Target, a divergent AAA domain-containing protein from Lachnospiraceae: MDQEKLRITLQIGETIAVEFKRCSNRIENDVYQSVCSFLNRFGGDIYLGVEDDGTVCGVPENAAGDMVKNFIKIISNPNMFTPTIYLSPEIIKYEEKTIIHIHIPISAEVHSFKKEVYDRVDDADVKVTATAQLAMMYIRK

Starting nanobody, numbered sequentially along the chain: EVQLVESGGGLVQAGESLRLSCAASGSISNVLLAGWYRQPPGKQREGVAAIAIDDVTVYAESVKGRFAISKANAKNTVYLQMNSLRPEDTAVYYCKVLYDFDNYWGQGTQVTVSS

This is the structural model for those sequences.
């Protein structure tokens, strides 16, 4: 990850294609919901260890490796993430802090996390419950 | 695993109608979504119509009012009625179902609309 590109991204803030997540030593369900919503829309980038205002708080350096391994395990588990996908999060250093960067491509399929489908609306993840909206998502793919 | 076989394609003149069928190898009563997609010559595959488990239907704008999707659970079959066909409807048409959040595709059937 280019340090200058990251600095500019932090200045611009969250968008339909960029999500900041404050994390401790665990990746919570809201991160997987964002992975799902990005896959279902235009793709994007998730930065773990970054507050909503772009402030880099970091993740614990000694936990980052396990966090990445657990993330990959979840998105590869068909009981948790369907269809499964392989993503390779990157551990990066920024101003003495550790950040996890997850690049999410555009997917040709509609994905779910824990049997729930999430869409990306502006900078928010929205659970899709109406069958009409699900059907619209499918014909867009 | 669900296997899908499309049929009903062919060569027709503009303004005519065709009905496509998609026969599933198993029950479709628990299919969350079933749909039709098409790939025009030299273009990307695009969604045409979908029908949900509760029979809600959606259509691409280019076919709204001309095409109708339906299903017959007793026959494990999904249909696409295509009316007022135009040359731009020429494509390979694919059936797709979403079952237990997995996608299953048919092999496609050619529809050619001559002017």
């Amino acid at each position: 990850m280019d340090q200058e590109k990251l600095r500019i991204t932090l200045q611009i803030g969250e968008t339909i294609a960029v999500e900041f997540k404050r994390c401790s030593n665990r990746i919570e369900n809201d991160v997987y919901q964002s992975v799902c919503s990005f896959l279902n829309r235009f793709g994007g980038d998730i930065y773990l260890g970054v507050e909503d205002d772009g402030t880099v708080c970091g993740v614990p350096e000694n936990a980052a490796g396990d966090m990445v391994k657990n993330f990959i395990k979840i998105i590869s588990n068909p009981n948790m993430f369907t269809p499964t996908i392989y993503l390779s999060p990157e551990i990066i250093k920024y101003e003495e802090k550790t950040i996890i960067h997850i690049h999410i491509p555009i997917s040709a399929e509609v994905h779910s996390f824990k049997k729930e489908v999430y869409d990306r609306v502006d900078d928010a993840d929205v659970k899709v419950t109406a069958t009409a909206q699900l059907a619209m998502m499918y014909i867009r793919k | 695993e669900v296997q899908l076989v499309e049929s009903g394609g062919g060569l027709v003149q503009a303004g005519e109608s065709l009905r496509l069928s998609c026969a599933a190898s198993g029950s479709i009563s628990n299919v969350l979504l079933a749909g039709w997609y098409r790939q025009p010559p030299g273009k990307q595959r695009e969604g045409v119509a979908a029908i949900a488990i509760d029979d809600v239907t959606v259509y691409a704008e280019s076919v709204k009012g001309r095409f109708a999707i339906s299903k017959a659970n007793a026959k494990n079959t999904v249909y696409l009625q295509m009316n007022s066909l135009r040359p731009e409807d020429t494509a390979v048409y694919y059936c797709k179902v979403l079952y237990d959040f997995d996608n299953y595709w048919g092999q496609g059937t050619q529809v050619t609309v001559s002017s």

All structures and binding outcomes here were computed, and none has been measured.

## Step 1: positions 59 and 103

The binder received p.Tyr59His in CDR2 and p.Asn103Arg in CDR3. Tyr59 had grazed target Ile139, and Asn103 had hydrogen-bonded to target Glu109. With both in place, predicted affinity rose, and the pair became the working design. His59 remained peripheral, while Arg103 lay against target Pro83 and Glu109 and formed a salt bridge with the latter. That charge pairing was the likelier source of the gain.

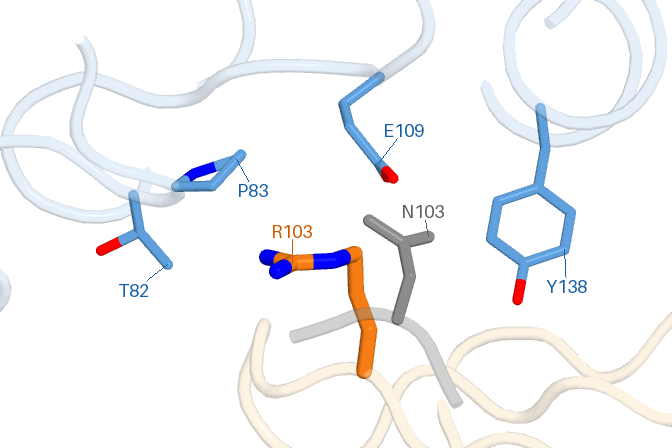
p.Asn103Arg near target Pro83 and Glu109, with the old side chain gray, the new one orange and target residues blue. Each close-up shows one of several predicted models, with close polar atoms joined by dashes; a bond that most other predictions lack is treated as absent in the text.

## Step 2: positions 33 and 96

Next came p.Leu33Val in CDR1 and p.Lys96Leu in CDR3. Leu33 had rested on the target's helical Leu134, Ala135 and Tyr138, and Lys96 had formed a salt bridge with target Glu109. For this pair, predicted binding was lower, and it was dropped. Val33 fell short of Tyr138, and uncharged Leu96 held no lasting contact. Either loss could have been responsible.

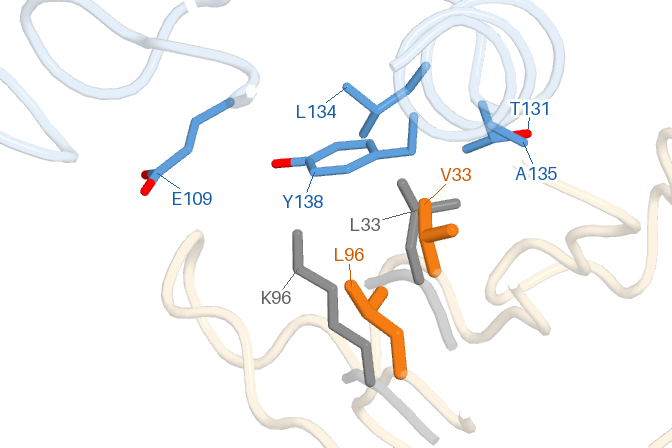
p.Leu33Val and p.Lys96Leu with target Glu109, Leu134, Ala135 and Tyr138.

## Step 3: positions 98 and 103

Both p.Leu98Met and p.Arg103His lay in CDR3, where Leu98 had touched target Tyr138 and Arg103 had engaged target Pro83 and Glu109. Compared with the working design, they produced tighter modelled binding and were carried forward. Met98 added target Val110 and a backbone hydrogen bond to Tyr138, and binder Val97 gained a similar bond. His103 gave up the salt bridge but kept both neighbors, reached Val110 and Tyr138, and hydrogen-bonded to the Val110 backbone. The closer fit apparently outweighed the lost charge pair.

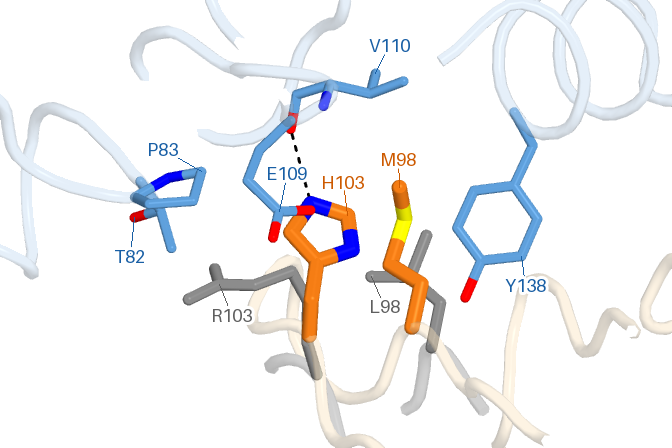
p.Arg103His and p.Leu98Met with target Pro83, Glu109, Val110 and Tyr138.

## Step 4: positions 56 and 101

This step paired p.Val56Thr in CDR2 with p.Phe101Gly in CDR3. Val56 had contacted target Ala132, and Phe101 had nestled among target Thr82, Ser112, Lys115 and Val117. Binding was expected to decrease sharply, so neither was kept. Thr56 still met Ala132, but Gly101 only brushed Thr82, and binder Met98 lost target Val110. Removing the ring probably did most of the damage.

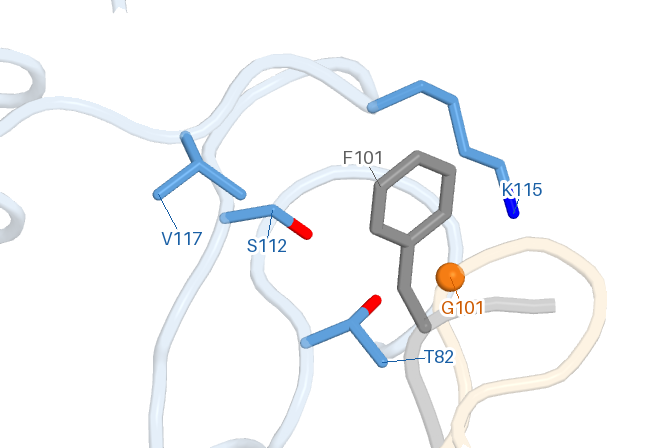
p.Phe101Gly with target Thr82, Ser112, Lys115 and Val117.

## Step 5: positions 32 and 35

The CDR1 substitutions p.Leu32Tyr and p.Gly35Val replaced residues that had lightly touched target Leu134 and Tyr138, respectively. They were predicted to make the binder less potent and were set aside. Tyr32 settled against Leu134, and binder Gly47 and Ala50 gained contacts with target Ile139. However, binder Tyr37 lost Ile139, Lys96 stopped leaning on Tyr138, and Val97 lost its hydrogen bond. The extra bulk may have shifted the binder along the target helix.

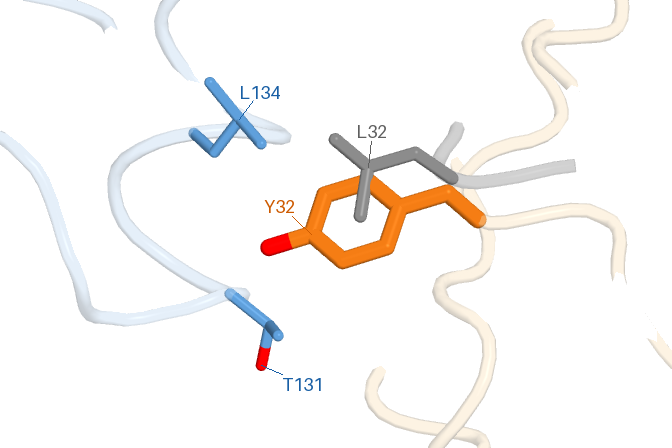
p.Leu32Tyr with target Thr131 and Leu134.

## Step 6: positions 33 and 101

Here p.Leu33Phe enlarged the residue against target Leu134, Ala135 and Tyr138, and p.Phe101Trp enlarged the ring between target Thr82 and Lys115. The pair seemed to hurt predicted binding badly and was discarded. No reliable complex emerged, so crowding at either site was only a plausible explanation.

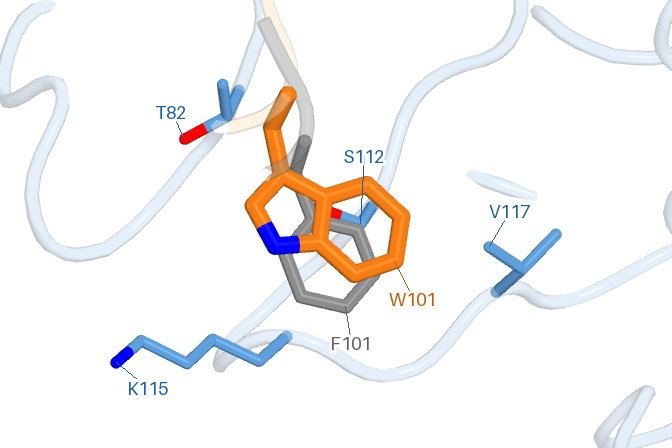
p.Phe101Trp with target Thr82, Ser112, Lys115 and Val117.

## Step 7: positions 33 and 102

The substitution p.Leu33Tyr altered the same helix contact, alongside p.Asp102Asn in CDR3, where the aspartate had skimmed target Thr82. Once they were introduced, computed affinity fell steeply, and the working design stood. The binder could not be placed with confidence. A second poor result with a ring at position 33 suggested limited room, although neither ring was tested alone.

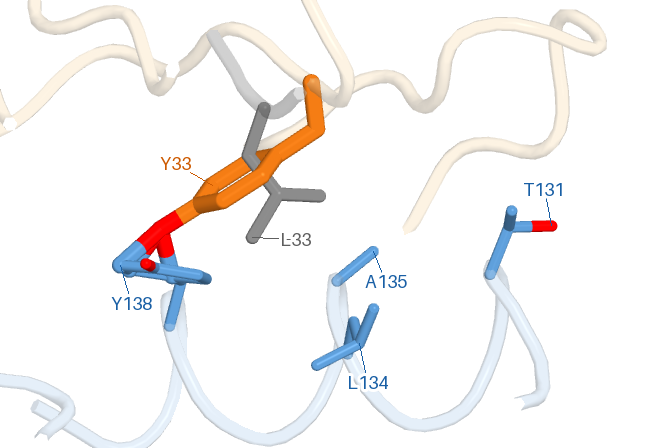
p.Leu33Tyr with target Leu134, Ala135 and Tyr138.

## Step 8: position 50

On its own, p.Ala50Pro changed a small CDR2 residue that had faced target Ala135. Predicted binding was much lower, and alanine stayed. Pro50 added target Ile139 and binder Leu32 met target Leu134, but Tyr37 lost Ile139, Val97 its hydrogen bond, and Met98 its contact with target Val110. Proline is rigid and lacks a backbone NH, so it may have distorted the strand supporting this face.

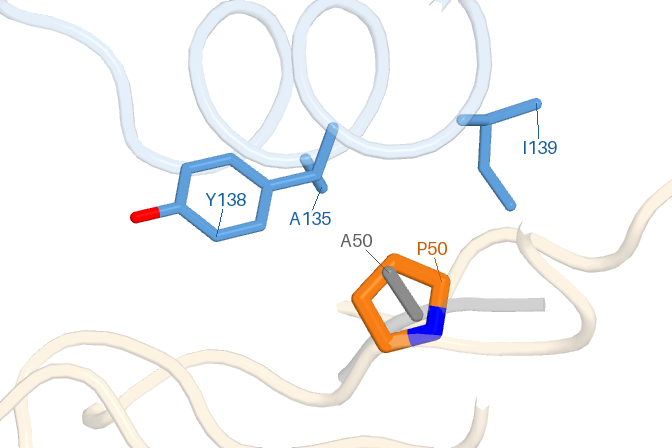
p.Ala50Pro with target Ala135, Tyr138 and Ile139.

## Step 9: positions 58 and 101

This variant combined p.Val58Glu in CDR2 with p.Phe101Asn. Val58 had covered target Ala135, Met136 and Ile139, while Phe101 had filled its site beside target Val117. Against the working design, modelled binding was far looser, and both were rejected. The binding arrangement was left uncertain. Placing a charge on a nonpolar patch and removing the ring were both plausible costs.

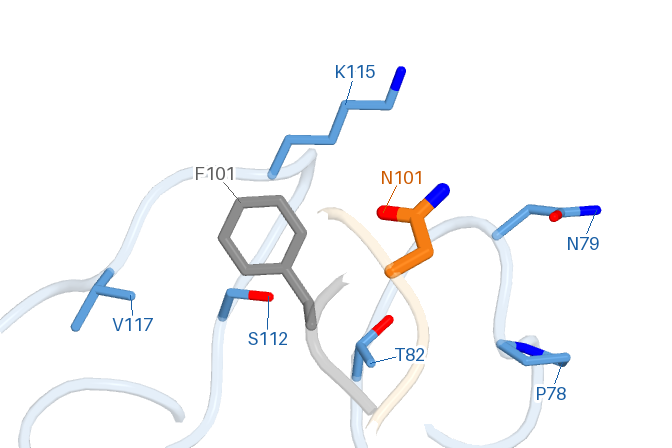
p.Phe101Asn with target Thr82, Ser112, Lys115 and Val117.

## Step 10: position 102

The single substitution p.Asp102Arg reversed the charge of a residue that had only grazed target Thr82. Binding was expected to increase, and this variant became the working design. Arg102 made just glancing contact with target Pro78 and Thr82, which did not explain the gain. A longer-range electrostatic effect was possible.

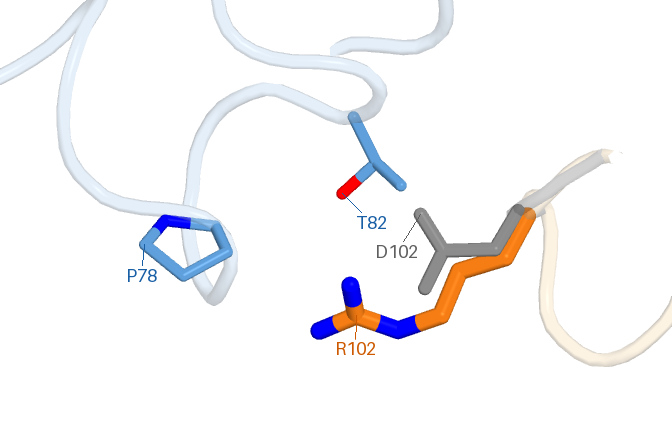
p.Asp102Arg with target Pro78 and Thr82.

## Step 11: positions 54 and 100

Two acids were lengthened by p.Asp54Glu in CDR2 and p.Asp100Glu in CDR3. Asp54 had hydrogen-bonded to target Thr131, and Asp100 had formed a salt bridge with target Lys115. The variant was predicted to be far less potent and was not retained. Neither glutamate kept a stable contact, and binder Lys96 lost its backbone hydrogen bond to target Tyr138. Since charge was unchanged, reach and geometry probably mattered.

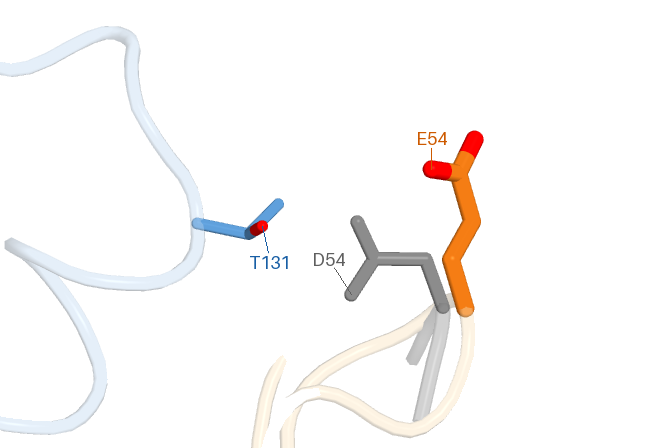
p.Asp54Glu with target Thr131.

## Step 12: positions 59 and 101

The reversion p.His59Tyr, at the fringe near target Ile139, accompanied p.Phe101Tyr, at the ring beside target Lys115. Together they seemed to matter little for predicted binding, and the working design was unchanged. Tyr59 stayed marginal. Tyr101 preserved the phenylalanine's contacts and added a hydrogen bond to the Lys115 backbone, suggesting room for a hydroxyl.

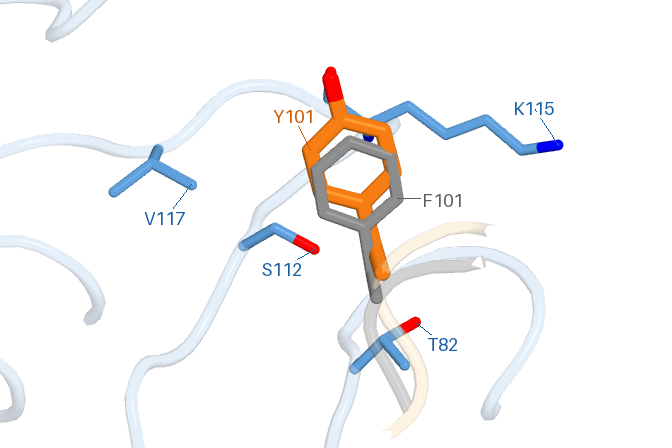
p.Phe101Tyr with target Thr82, Ser112, Lys115 and Val117.

## Step 13: position 101

Then p.Phe101Tyr was tested alone, in the site lined by target Thr82, Ser112, Lys115 and Val117. Predicted affinity held, and phenylalanine was retained. The new hydrogen bond reappeared, perhaps only repaying the cost of removing water from the hydroxyl. The match with step 12 implied that position 59 contributed little, pointing to Arg103 for the gain in step 1.

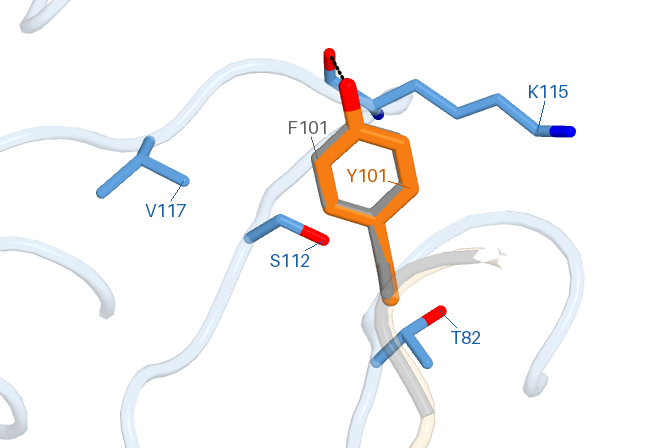
p.Phe101Tyr alone with target Thr82, Ser112, Lys115 and Val117.

## Step 14: position 101

With p.Phe101Ile, a branched aliphatic side chain replaced the ring that had spanned target Thr82 to Val117. Computed binding was much lower, and the substitution was dropped. Ile101 reached only Thr82. Binder Val97 and Met98 lost their backbone hydrogen bonds to target Tyr138, and Met98 lost target Val110. Hydrophobicity alone seemed insufficient, and the ring probably helped position the rest of CDR3.

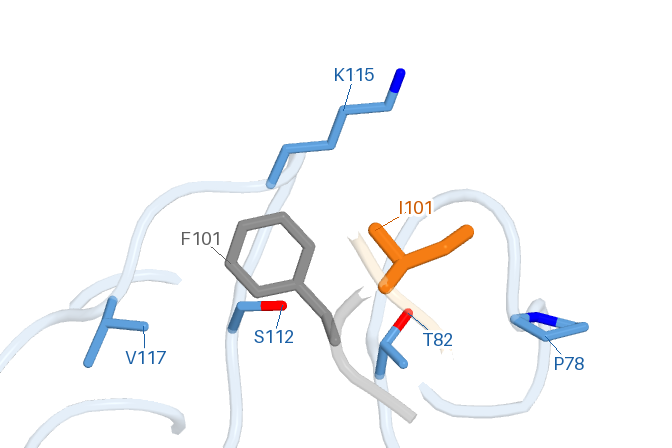
p.Phe101Ile with target Thr82, Ser112, Lys115 and Val117.

## Step 15: position 101

Tried singly, p.Phe101Gly removed the side chain from those same target contacts. It produced far looser predicted binding than the working design and was abandoned. Gly101 merely skimmed target Thr82 and Ser112, and binder Met98 again lost target Val110. Losing the ring was therefore probably enough to account for step 4, leaving the effect of Thr56 unresolved.

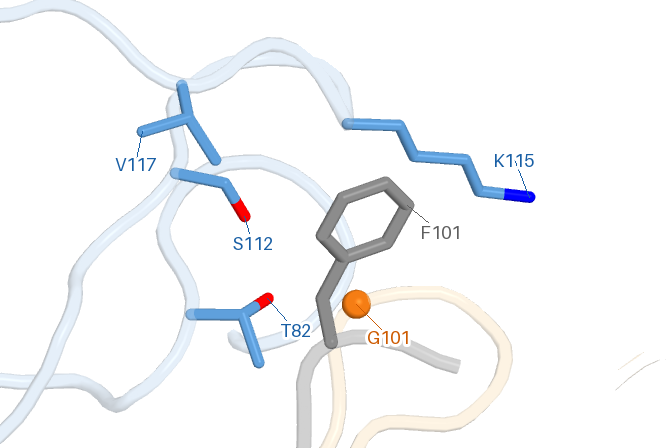
p.Phe101Gly alone with target Thr82, Ser112, Lys115 and Val117.

## Step 16: positions 33 and 101

This step joined p.Leu33Val, at the contact with target Leu134, Ala135 and Tyr138, to p.Phe101Gly, at the site beside target Lys115. Binding was expected to drop markedly, and neither was adopted. Val33 kept Leu134 and Tyr138 but missed Ala135, while Gly101 only brushed target Thr82 and Pro83. The glycine could explain the result by itself, though valine again covered less helix than leucine.

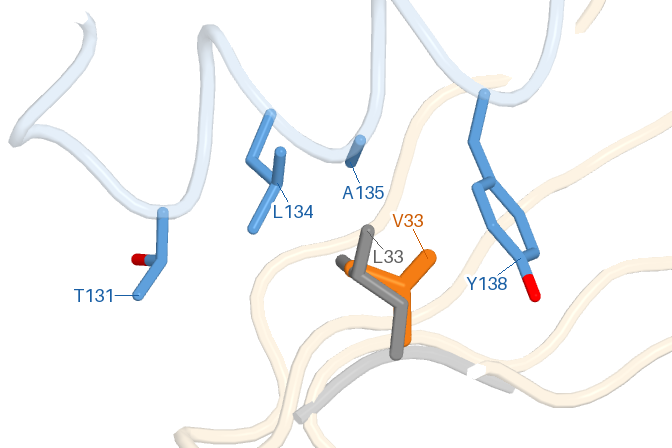
p.Leu33Val with target Leu134, Ala135 and Tyr138.

## Step 17: positions 33 and 35

In CDR1, p.Leu33Phe was paired with p.Gly35Arg. Both original residues had faced target Tyr138, the glycine only slightly. The pair was predicted to leave the binder much less potent and was discarded. Modelling found no dependable placement. Two larger side chains may have crowded the helix, and the arginine may also have buried a charge.

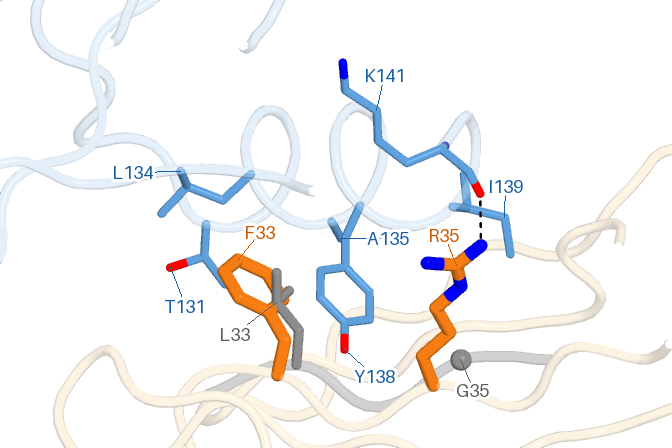
p.Leu33Phe and p.Gly35Arg with target Leu134, Ala135, Tyr138 and Ile139.

## Step 18: positions 54 and 96

The substitutions were p.Asp54Val and p.Lys96Tyr. Asp54 had hydrogen-bonded to target Thr131, while Lys96 had paired with target Glu109 and held target Tyr138 through packing and a backbone hydrogen bond. They appeared to hurt predicted binding severely and were rejected. No trustworthy structure resulted, but valine cannot make the side-chain hydrogen bond, nor tyrosine the salt bridge.

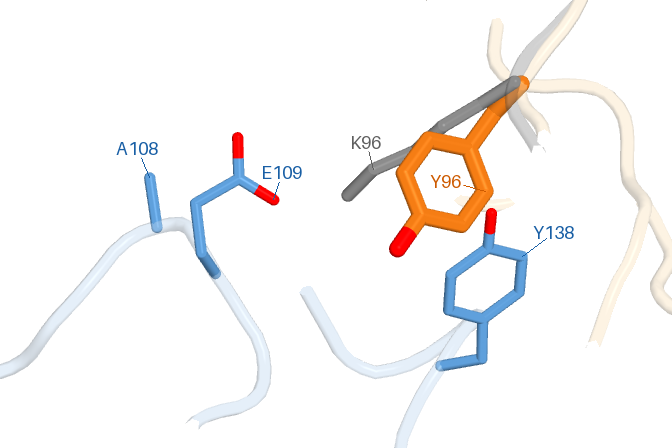
p.Lys96Tyr, laid onto the earlier design's pose, with target Ala108, Glu109 and Tyr138.

## The resulting design

The best design overall came from step 10 and carried p.Tyr59His, p.Leu98Met, p.Asp102Arg and p.Asn103His relative to the start. It was predicted to bind far better than the starting nanobody, with moderate confidence in the modelled interface.

Final sequence: EVQLVESGGGLVQAGESLRLSCAASGSISNVLLAGWYRQPPGKQREGVAAIAIDDVTVHAESVKGRFAISKANAKNTVYLQMNSLRPEDTAVYYCKVMYDFRHYWGQGTQVTVSS

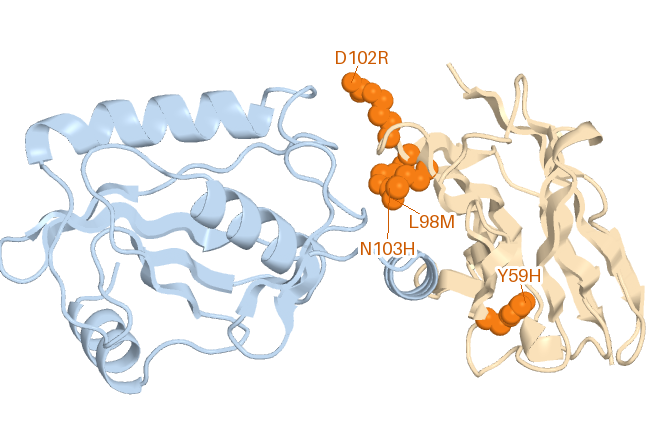
The final complex, with the target pale blue, the binder pale orange and side chains that differ from the start as orange spheres.

## What the predictions favored

The predictions favored a binder that held both the target helix from Thr131 to Ile139 and the neighboring loops. Along the helix, modest nonpolar side chains served: binder Leu33 against Leu134, Ala135 and Tyr138, Ala50 against Ala135, and Val58 against Ala135, Met136 and Ile139. Target Tyr138 was the hub, hydrogen-bonded by binder Tyr37 and residues 96 to 98.

On the loop side, the clearest preference was for phenylalanine or tyrosine at binder position 101. Met98 and His103 together improved the modelled fit around target Val110, and arginine beat aspartate at 102 for unclear reasons. The favored polar contacts joined binder Asp54 to target Thr131, Lys96 to Glu109, and Asp100 to Lys115.

The predictions argued most directly against glycine or isoleucine at 101 and proline at 50. Resizing Leu33, enlarging Gly35, charging Val58, lengthening the two aspartates and replacing Lys96 also looked unfavorable, but each was seen only alongside another substitution.